# Design review: a minibinder for 6-methylsalicylate decarboxylase

The target is 6-methylsalicylate decarboxylase from Actinomycetes.

Target sequence: MTGWLDVHAHYVTPRYRAECETAGLGEPDGMPGIPGWSVEQALEVMAASGVAAAVLAISSPGVHFGDDRAARDLAAHVNDFGAEVVASRPGSFGLAAVLPLPDIDGALAELARSRTDLAADAVACKTNYHGRYLTDPEFDCVLAELDSHSDVVLLHPTSPPGWEATALGYPRPMLEFLFDTTRCVADLILSGTLTRYPAIRWVVPHAGAVLPVVAHRLAAMSVVTGTPVDVPAALGALYFDLAGFPMPVALDALLKVASPRQLLYGSDFPFTPAPAVTALAQALAQEPTLAGADLTLGPGATAAALFPRLLRA

Starting binder sequence: DEEIQAYLESLSWWELFIIEIDLRMQLAKAPGSPDLQRLVAMTHAAGQRAYRERYDRKVAAGKDPARFYPR

Here is the predicted structure of the unmutated complex.
């Protein structure tokens, strides 16, 4: 199998859309709606973009809208649906299971179920859960569980707490998402969480957002706090997808702090519409600064190391 | 062109914004392309209509338009 692996692909179910709408999230994160999705649309875009396989995940706003029981049920629904999509085309799709965080017991149960019953390829985590970040002490047992199984975690931005004061009328994916990714990962680095749980393989979205630009400030802050973290080593342990508009600026900044071997392709389909996905993939394929990157699902590739099941198809 | 126009009219203002950015990046690499110039113009016009419709819908719902669009 040759072609790229897409680690930043989304899916939508009719029930998921309906439950988002019922919860008042029909225009989530300031977006004008939740786009349509089908296996056929996904396969068409993948073929047009040179993508051999896509790891599917639920996007923001996730599955927890304030009620733990409802979140457990919705997580199970979308993960079952994703697993059925994978089963129908196991060489074309993988699943990143969503967890009903901040419900800890629900998250641990769904994580176990996703491994044993669904054979999920990764875990999808948001940058925050109702304003609580992954370093929250109550989440530590979830991080320990992820570490014990060397899980791949696909991180995804969501609206940060307090966005009402800072979004300035713009939809949150424009700026607030990038800042929350940066905040979330900076906190994972500066808290020492990446050192404490070194077996978790984190994929940071959108070319690392603003993280590469602030990397030197993070290193300086680590020294000042009295619990120094080796920030370059922490950045070297992460992976980065290339969803969004990485060229020319974001990719150049990312390559100052990361090697090409840490990069993965990401489409953001269907939130990025198909014509843009295809055009951006073509531009990435021709980008000279990516000559050292191996975005291909195949032997010796970073994608294959993180997703070995998809290689066998 | 009628199929392209119908597709663009089916999209939200955010989707049209994303497509327009992409088309303008392509046009910058081929500035004399009449096809890209036309697609940019069509996408921009559809985006402006979708943006205005959203603005009008928010106003009709009693929302403060300054909270949704910068000045």
């Amino acid at each position: 199998m040759t072609g790229w692996l897409d680690v930043h692909a989304h899916y939508v179910t009719p029930r998921y859309r309906a439950e988002c709408e019922t919860a008042g999230l029909g225009e989530p994160d300031g977006m004008p709606g939740i786009p349509g999705w089908s296996v056929e649309q996904a396969l068409e875009v993948m073929a047009a973009s040179g993508v051999a396989a896509a790891v599917l995940a639920i996007s923001s706003p996730g599955v927890h809208f304030g009620d733990d029981r409802a979140a457990r049920d919705l997580a199970a629904h979308v993960n079952d649906f994703g697993a059925e999509v994978v089963a129908s085309r196991p060489g074309s799709f993988g699943l990143a299971a969503v967890l009903p965080l901040p419900d800890i017991d629900g998250a641990l149960a769904e994580l176990a179920r996703s491994r044993t019953d669904l054979a999920a390829d990764a875990v999808a985590c948001k940058t925050n859960y109702h304003g609580r970040y992954l370093t929250d002490p109550e989440f530590d047992c979830v991080l320990a569980e992820l570490d014990s199984h060397s899980d791949v975690v696909l991180l995804h931005p969501t609206s940060p707490p307090g966005w009402e004061a800072t979004a300035l009328g713009y939809p949150r994916p424009m700026l607030e998402f990038l800042f929350d990714t940066t905040r979330c990962v900076a906190d994972l680095i500066l808290s020492g969480t990446l050192t404490r749980y070194p077996a978790i393989r984190w994929v940071v979205p959108h070319a690392g957002a603003v993280l590469p630009v602030v990397a030197h400030r993070l290193a300086a802050m680590s020294v000042v706090t009295g619990t120094p973290v080796d920030v370059p080593a922490a950045l070297g342990a992460l992976y980065f997808d290339l969803a969004g508009f990485p060229m020319p600026v974001a990719l150049d900044a990312l390559l100052k702090v990361a090697s090409p071997r840490q990069l993965l392709y990401g489409s953001d389909f269907p939130f990025t519409p198909a014509p843009a996905v295809t055009a951006l993939a073509q531009a990435l394929a021709q980008e000279p600064t990516l000559a050292g990157a191996d975005l291909t699902l195949g032997p010796g590739a970073t994608a294959a190391a993180l997703f070995p099941r998809l290689l066998r198809a | 062109d009628e199929e392209i126009q119908a597709y663009l009219e089916s999209l939200s203002w955010w989707e049209l914004f994303i497509i327009e950015i992409d088309l303008r990046m392509q046009l910058a690499k081929a500035p004399g392309s009449p096809d890209l110039q036309r697609l940019v113009a069509m996408t921009h016009a559809a985006g402006q209509r979708a943006y205005r419709e959203r603005y009008d819908r928010k106003v009709a719902a009693g929302k403060d338009p300054a909270r949704f669009y910068p000045r």

All structures and binding outcomes here are computational predictions, and none has been measured.

## Trial 1: R54Y

R54, in binder helix 3, only grazes the target's G30. With tyrosine in its place, predicted binding is improved, and the variant becomes the running best.

Y54 rests against target P32, and a ring lying on proline plausibly suits this loop better than a flexible, charged chain. The binder's C-terminal loop also shifts: A66 meets target P171, and R67 touches target G169 and hydrogen-bonds to the backbone of L168, while P70 leaves target Y170.

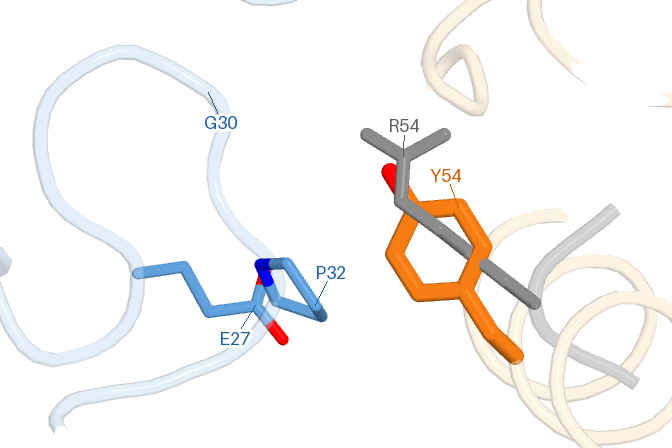
R54Y near target E27, G30 and P32, with the old side chain in gray, the new one in orange and target residues in blue. Throughout, dashed lines are the polar contacts of just the one model drawn; the discussion ignores those that don't recur across predictions.

## Trial 2: I18W

I18, in binder helix 2, sits against the target's F245, T272 and P273. Tryptophan makes the modelled interaction much weaker and is not kept. No reliable binding pose emerges, possibly because the indole is too large for the space between these residues.

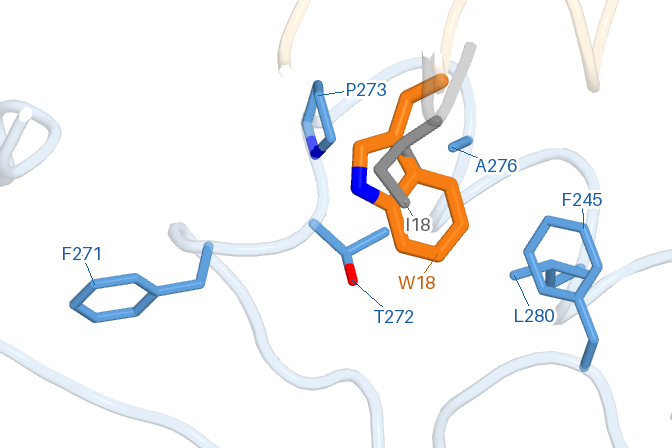
I18W among target F245, T272, P273 and A276.

## Trial 3: W13M

W13, near the start of binder helix 2, lies against target P32 and P171. The methionine variant underperforms the running best by a wide margin in silico, so W13 stays. The binder can no longer be placed with confidence, which suggests that a thin, flexible chain cannot replace a broad ring between these prolines.

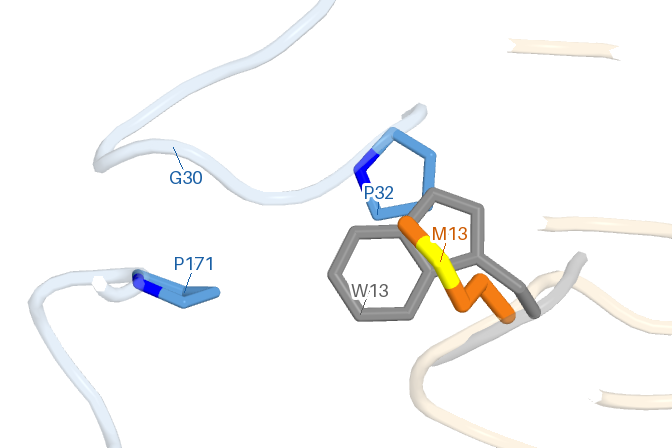
W13M laid onto the earlier design's pose, with target G30, P32 and P171.

## Trial 4: A66V

A66, in the binder's C-terminal loop, touches target P171. Predicted binding is essentially unchanged by valine, and the running best keeps alanine. V66 reaches target G30 as well as P171, and binder R67 adds a hydrogen bond to target Y170, but these contacts bring no clear benefit in this design.

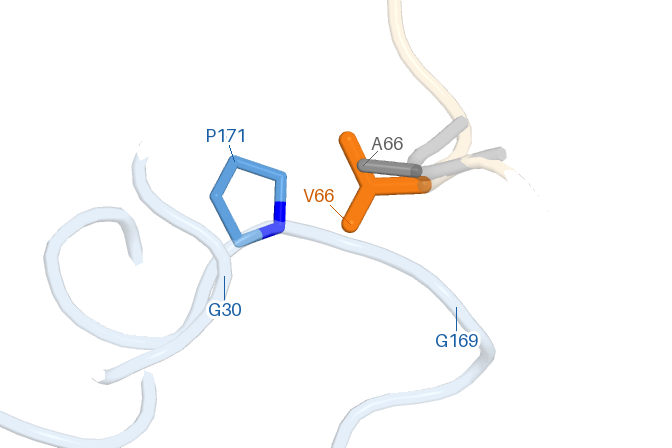
A66V beside target G30, G169 and P171.

## Trial 5: E15I

E15, in binder helix 2, leans on target P273. Isoleucine sharply reduces predicted binding and is set aside. There is no dependable pose to interpret. A branched, nonpolar side chain may fit less well here than glutamate, although E15 shows no salt bridge or hydrogen bond to the target that would explain so large a loss.

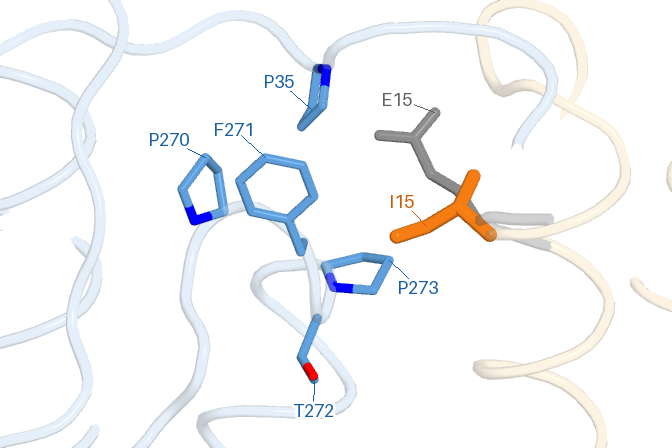
E15I superimposed on the earlier design's pose, near target P35, F271 and P273.

## Trial 6: E15I and R57Y

The same replacement of E15, which touches target P273, is paired with R57Y in binder helix 3. R57 forms a salt bridge with target E27 in the starting design but has no stable target contact in the running best. The pair underperforms in silico and is dropped.

I15 still touches P273, and Y57 makes no lasting contact. The loss is milder than with E15I alone, for reasons the contacts do not reveal.

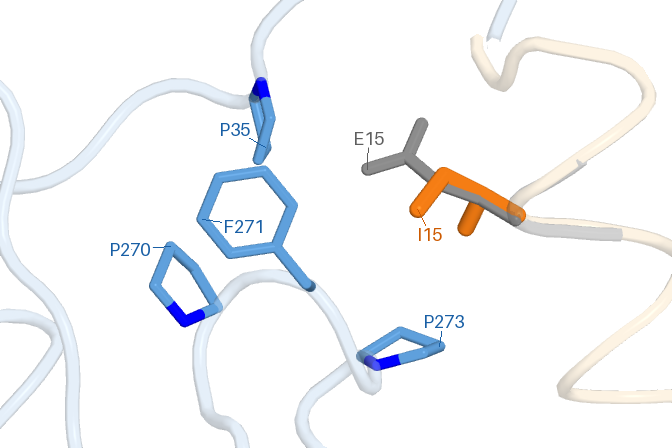
E15I with target P35, P270, F271 and P273.

## Trial 7: I18F

Phenylalanine replaces binder I18, which contacts target F245, T272 and P273. The modelled interaction gets far weaker, and isoleucine is retained. As with tryptophan, the complex has no trustworthy pose, so this site probably cannot accommodate a rigid aromatic ring.

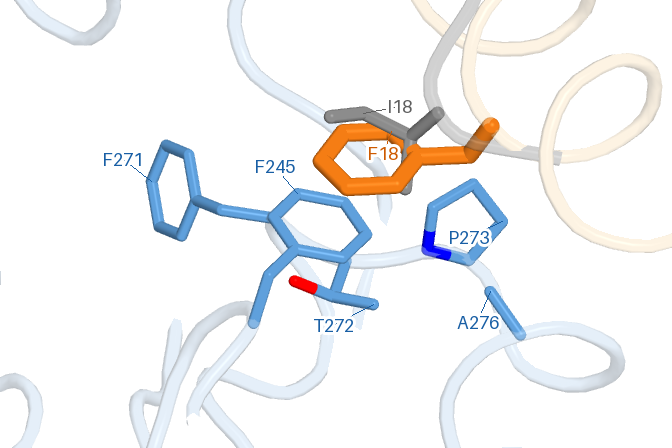
I18F among target F245, T272, P273 and A276.

## Trial 8: E15K and R67S

Binder E15 rests on target P273. R67, in the C-terminal loop, lies along target G169 and Y170, hydrogen-bonds to the backbone of L168 and shares a backbone hydrogen bond with G169. Predicted binding is greatly reduced by the two mutations, and neither is carried forward.

The binder finds no convincing placement. Charge reversal at position 15, loss of the long arginine side chain, or both could be responsible.

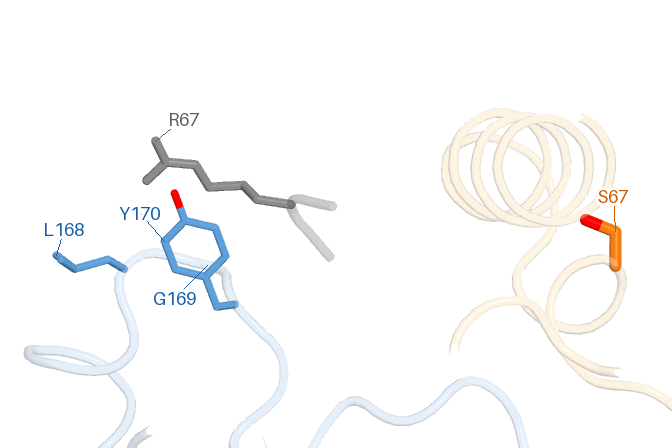
R67S laid onto the earlier design's pose, beside target L168, G169 and Y170.

## Trial 9: D22V and V40I

D22, in binder helix 2, touches target A276, while V40 in helix 3 has no persistent target contact. The variant performs about level with the running best in silico and is not adopted.

V22 contacts target A276 and L280, and I40 stays out of the interface. Binder Y69 gains target Y170, but A66 loses target P171 and R67 loses its hydrogen bonds to target L168 and G169. Better packing at position 22 may be offset by these losses in the loop.

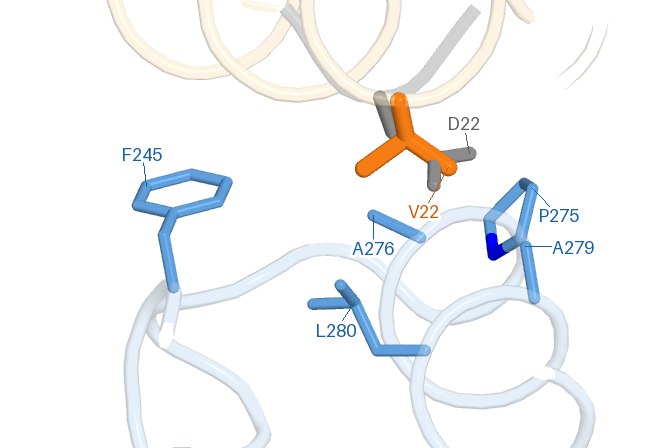
D22V near target F245, A276, A279 and L280.

## Trial 10: I18E and R57N

Binder I18 is nestled against target F245, T272 and P273, whereas R57 has no stable partner on the target. With glutamate and asparagine at these positions, the modelled interaction gets weaker, and the running best stands.

E18 keeps only P273, and N57 remains unengaged. Binder I19 picks up target P275 and D22 picks up target A279. A charge beside the nonpolar F245 is the likelier cause of the loss, though the trial does not separate the mutations.

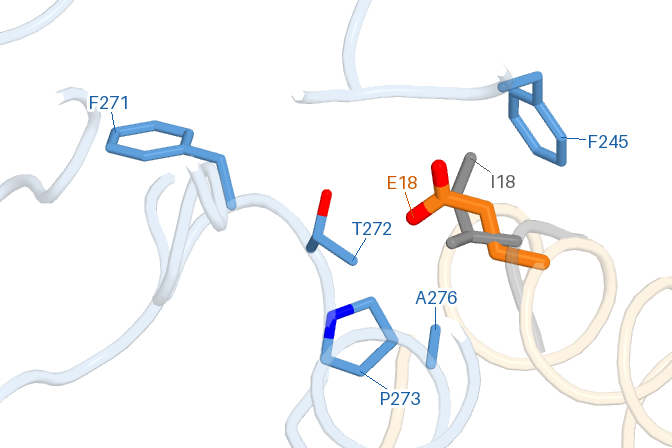
I18E with target F245, T272, P273 and A276.

## Trial 11: S12N and D22V

S12, in the loop before binder helix 2, touches target P32, and D22 touches target A276. This variant outperforms the running best in silico, and both mutations are carried forward alongside R54Y.

N12 stays on P32, while V22 extends from A276 to L280, this time with no loss of contacts in the C-terminal loop. Valine plausibly suits this nonpolar face of a target helix better than aspartate does. Neither mutation is tested alone, however, and D22V brings no gain with V40I, so the credit belongs to the pair.

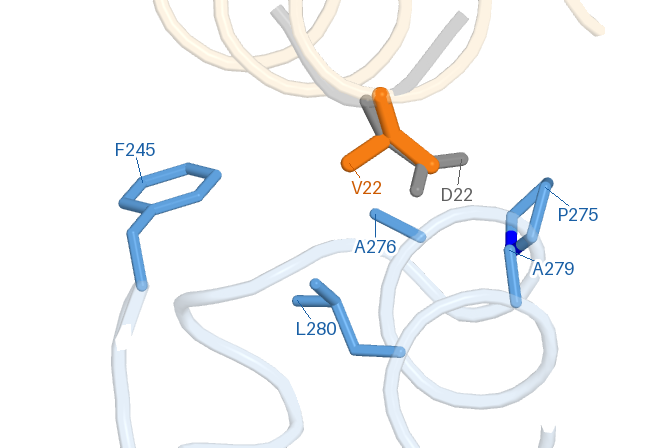
D22V facing target P275, A276, A279 and L280.

## Trial 12: A66V

Binder A66, which touches target P171, again becomes valine, now in the design carrying N12 and V22. Predicted binding is improved, and V66 joins the running best.

As in trial 4, V66 contacts target G30 and P171, and R67 hydrogen-bonds to target Y170. Here binder F68 also settles against P171. That added packing may account for the different outcome, and it suggests that a mutation's value can depend on the rest of the sequence.

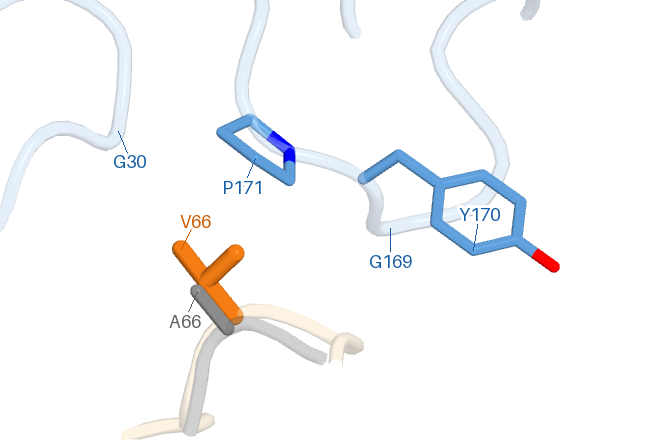
A66V beside target G30, G169, Y170 and P171.

## Trial 13: I18L

In the running best, binder I18 contacts target F245 and P273. Leucine leaves predicted binding about the same and is not taken up.

L18 keeps those contacts and adds target T272. Binder V22 gains target A279, while W14 loses target M174. Set against the aromatic and glutamate variants, this result suggests that position 18 needs a medium-sized aliphatic side chain, with some freedom in its branching.

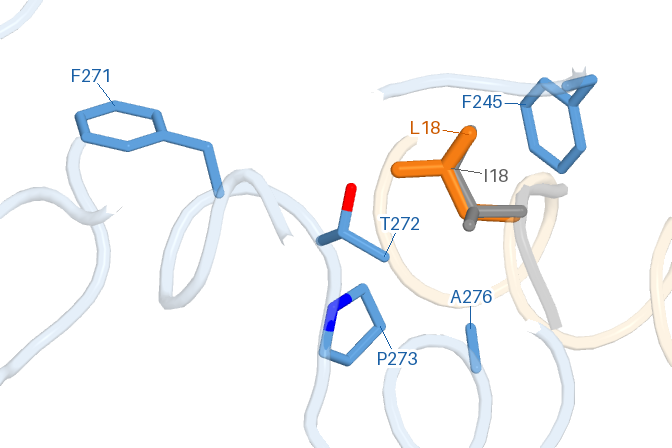
I18L among target F245, T272, P273 and A276.

## Trial 14: K58N

K58, in binder helix 3, forms a salt bridge with target E27. The modelled interaction holds steady with asparagine, and the running best keeps lysine.

N58 hydrogen-bonds to E27, and binder Y54 gains contact with E27 and regains P32, which it no longer touches steadily in the running best. A neutral polar partner, perhaps helped by that packing, appears able to stand in for the salt bridge.

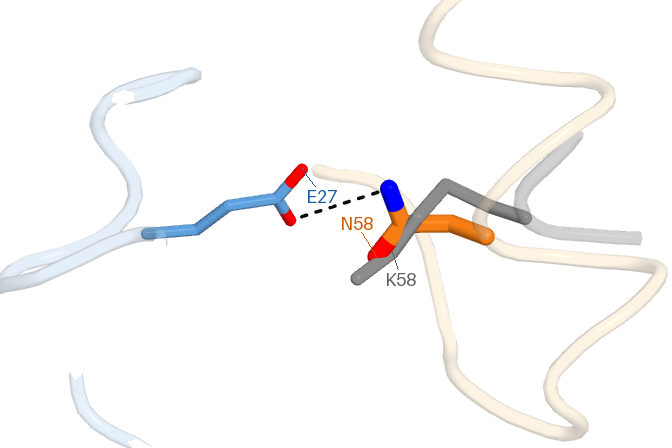
K58N opposite target E27.

## Trial 15: I21Y and V22L

These neighbours in binder helix 2 both meet the target, I21 at F245 and V22 at A276 and L280. Enlarging them together reduces predicted binding, so neither mutation is kept.

Y21 retains F245 and hydrogen-bonds to the backbone of target M247, while L22 trades L280 for A279. Binder I18 moves from target F245 to T272, F17 comes onto F245, and F68 reaches target M174. The added bulk may shift the helix enough to outweigh the new hydrogen bond, but neither mutation can be singled out.

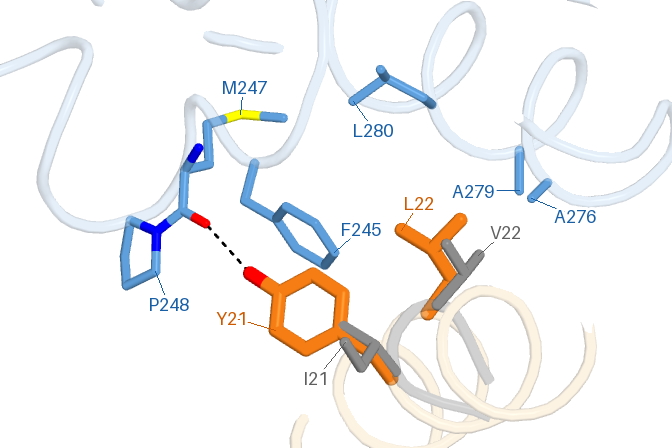
I21Y and V22L with target F245, M247, A276, A279 and L280.

## Trial 16: I19V

I19, in binder helix 2, lies against target P273. Shortening it to valine makes no appreciable difference to predicted binding, and I19 stays. V19 still reaches P273 and binder I18 gains target T272, so the extra carbon of isoleucine seems dispensable.

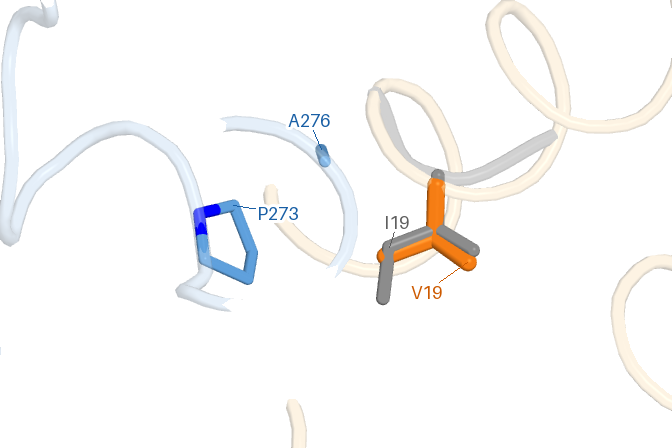
I19V next to target P273 and A276.

## Trial 17: I21V and F68Q

Binder I21 contacts target F245, and F68 in the C-terminal loop rests on target P171. In silico, the double mutant underperforms the running best and is discarded.

V21 still touches F245, but Q68 has no lasting hold on the target. Losing the ring against P171 is a plausible cause and agrees with trial 12, although the smaller side chain at position 21 may also contribute.

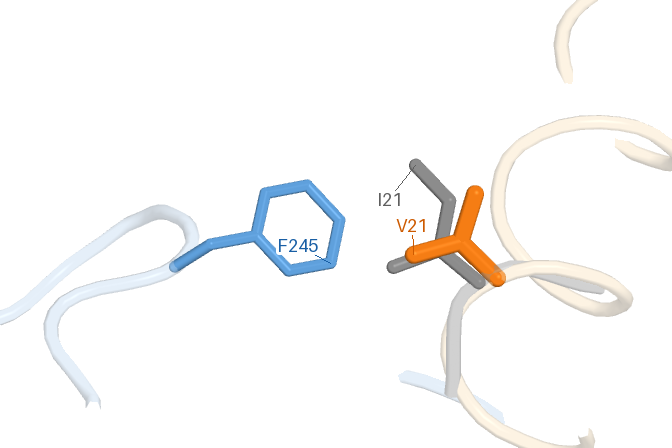
I21V against target F245.

## The overall best design

The best design comes from trial 12 and carries S12N, D22V, R54Y and A66V. Its predicted binding is greatly improved over the start, and its interface is modelled with confidence.

Final binder sequence: DEEIQAYLESLNWWELFIIEIVLRMQLAKAPGSPDLQRLVAMTHAAGQRAYREYYDRKVAAGKDPVRFYPR

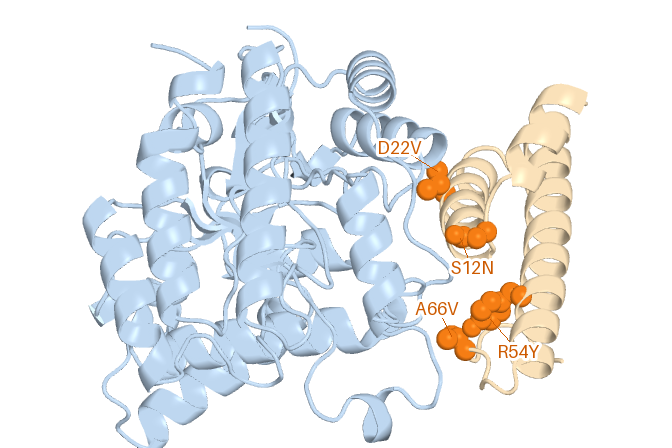
The whole final complex, with the target in pale blue, the binder in pale orange and the side chains that differ from the start as orange spheres.

## What this target wants from a binder

The predictions favor largely nonpolar packing against a proline-rich surface, with binder helix 2 carrying much of the interface. A broad aromatic side chain is favored at W13, which spans target P32 and P171. W14 contacts target M31, P32, P171, P173 and M174, and Y7 touches target P275, but neither is varied.

Further along the helix, the predictions favor compact aliphatic residues: isoleucine or leucine at 18 against target F245 and P273, isoleucine or valine at 19 against P273, and isoleucine at 21 against F245. Valine at 22, facing target A276 and L280, is favored together with N12.

In the binder's C-terminal loop, the favored combination is V66, R67 and F68, with arginine hydrogen-bonding along target L168 to Y170 and its nonpolar neighbours covering P171. Either lysine or asparagine at binder position 58 can partner target E27. The predictions also favor keeping binder Y54 and E15, although neither shows a steady contact in the final model.

The changes to avoid are aromatic rings at binder position 18, methionine at 13 and isoleucine at 15. Predicted binding also falls with the pairs E15K and R67S, I18E and R57N, I21Y and V22L, and I21V and F68Q, though each mutation's share is unresolved.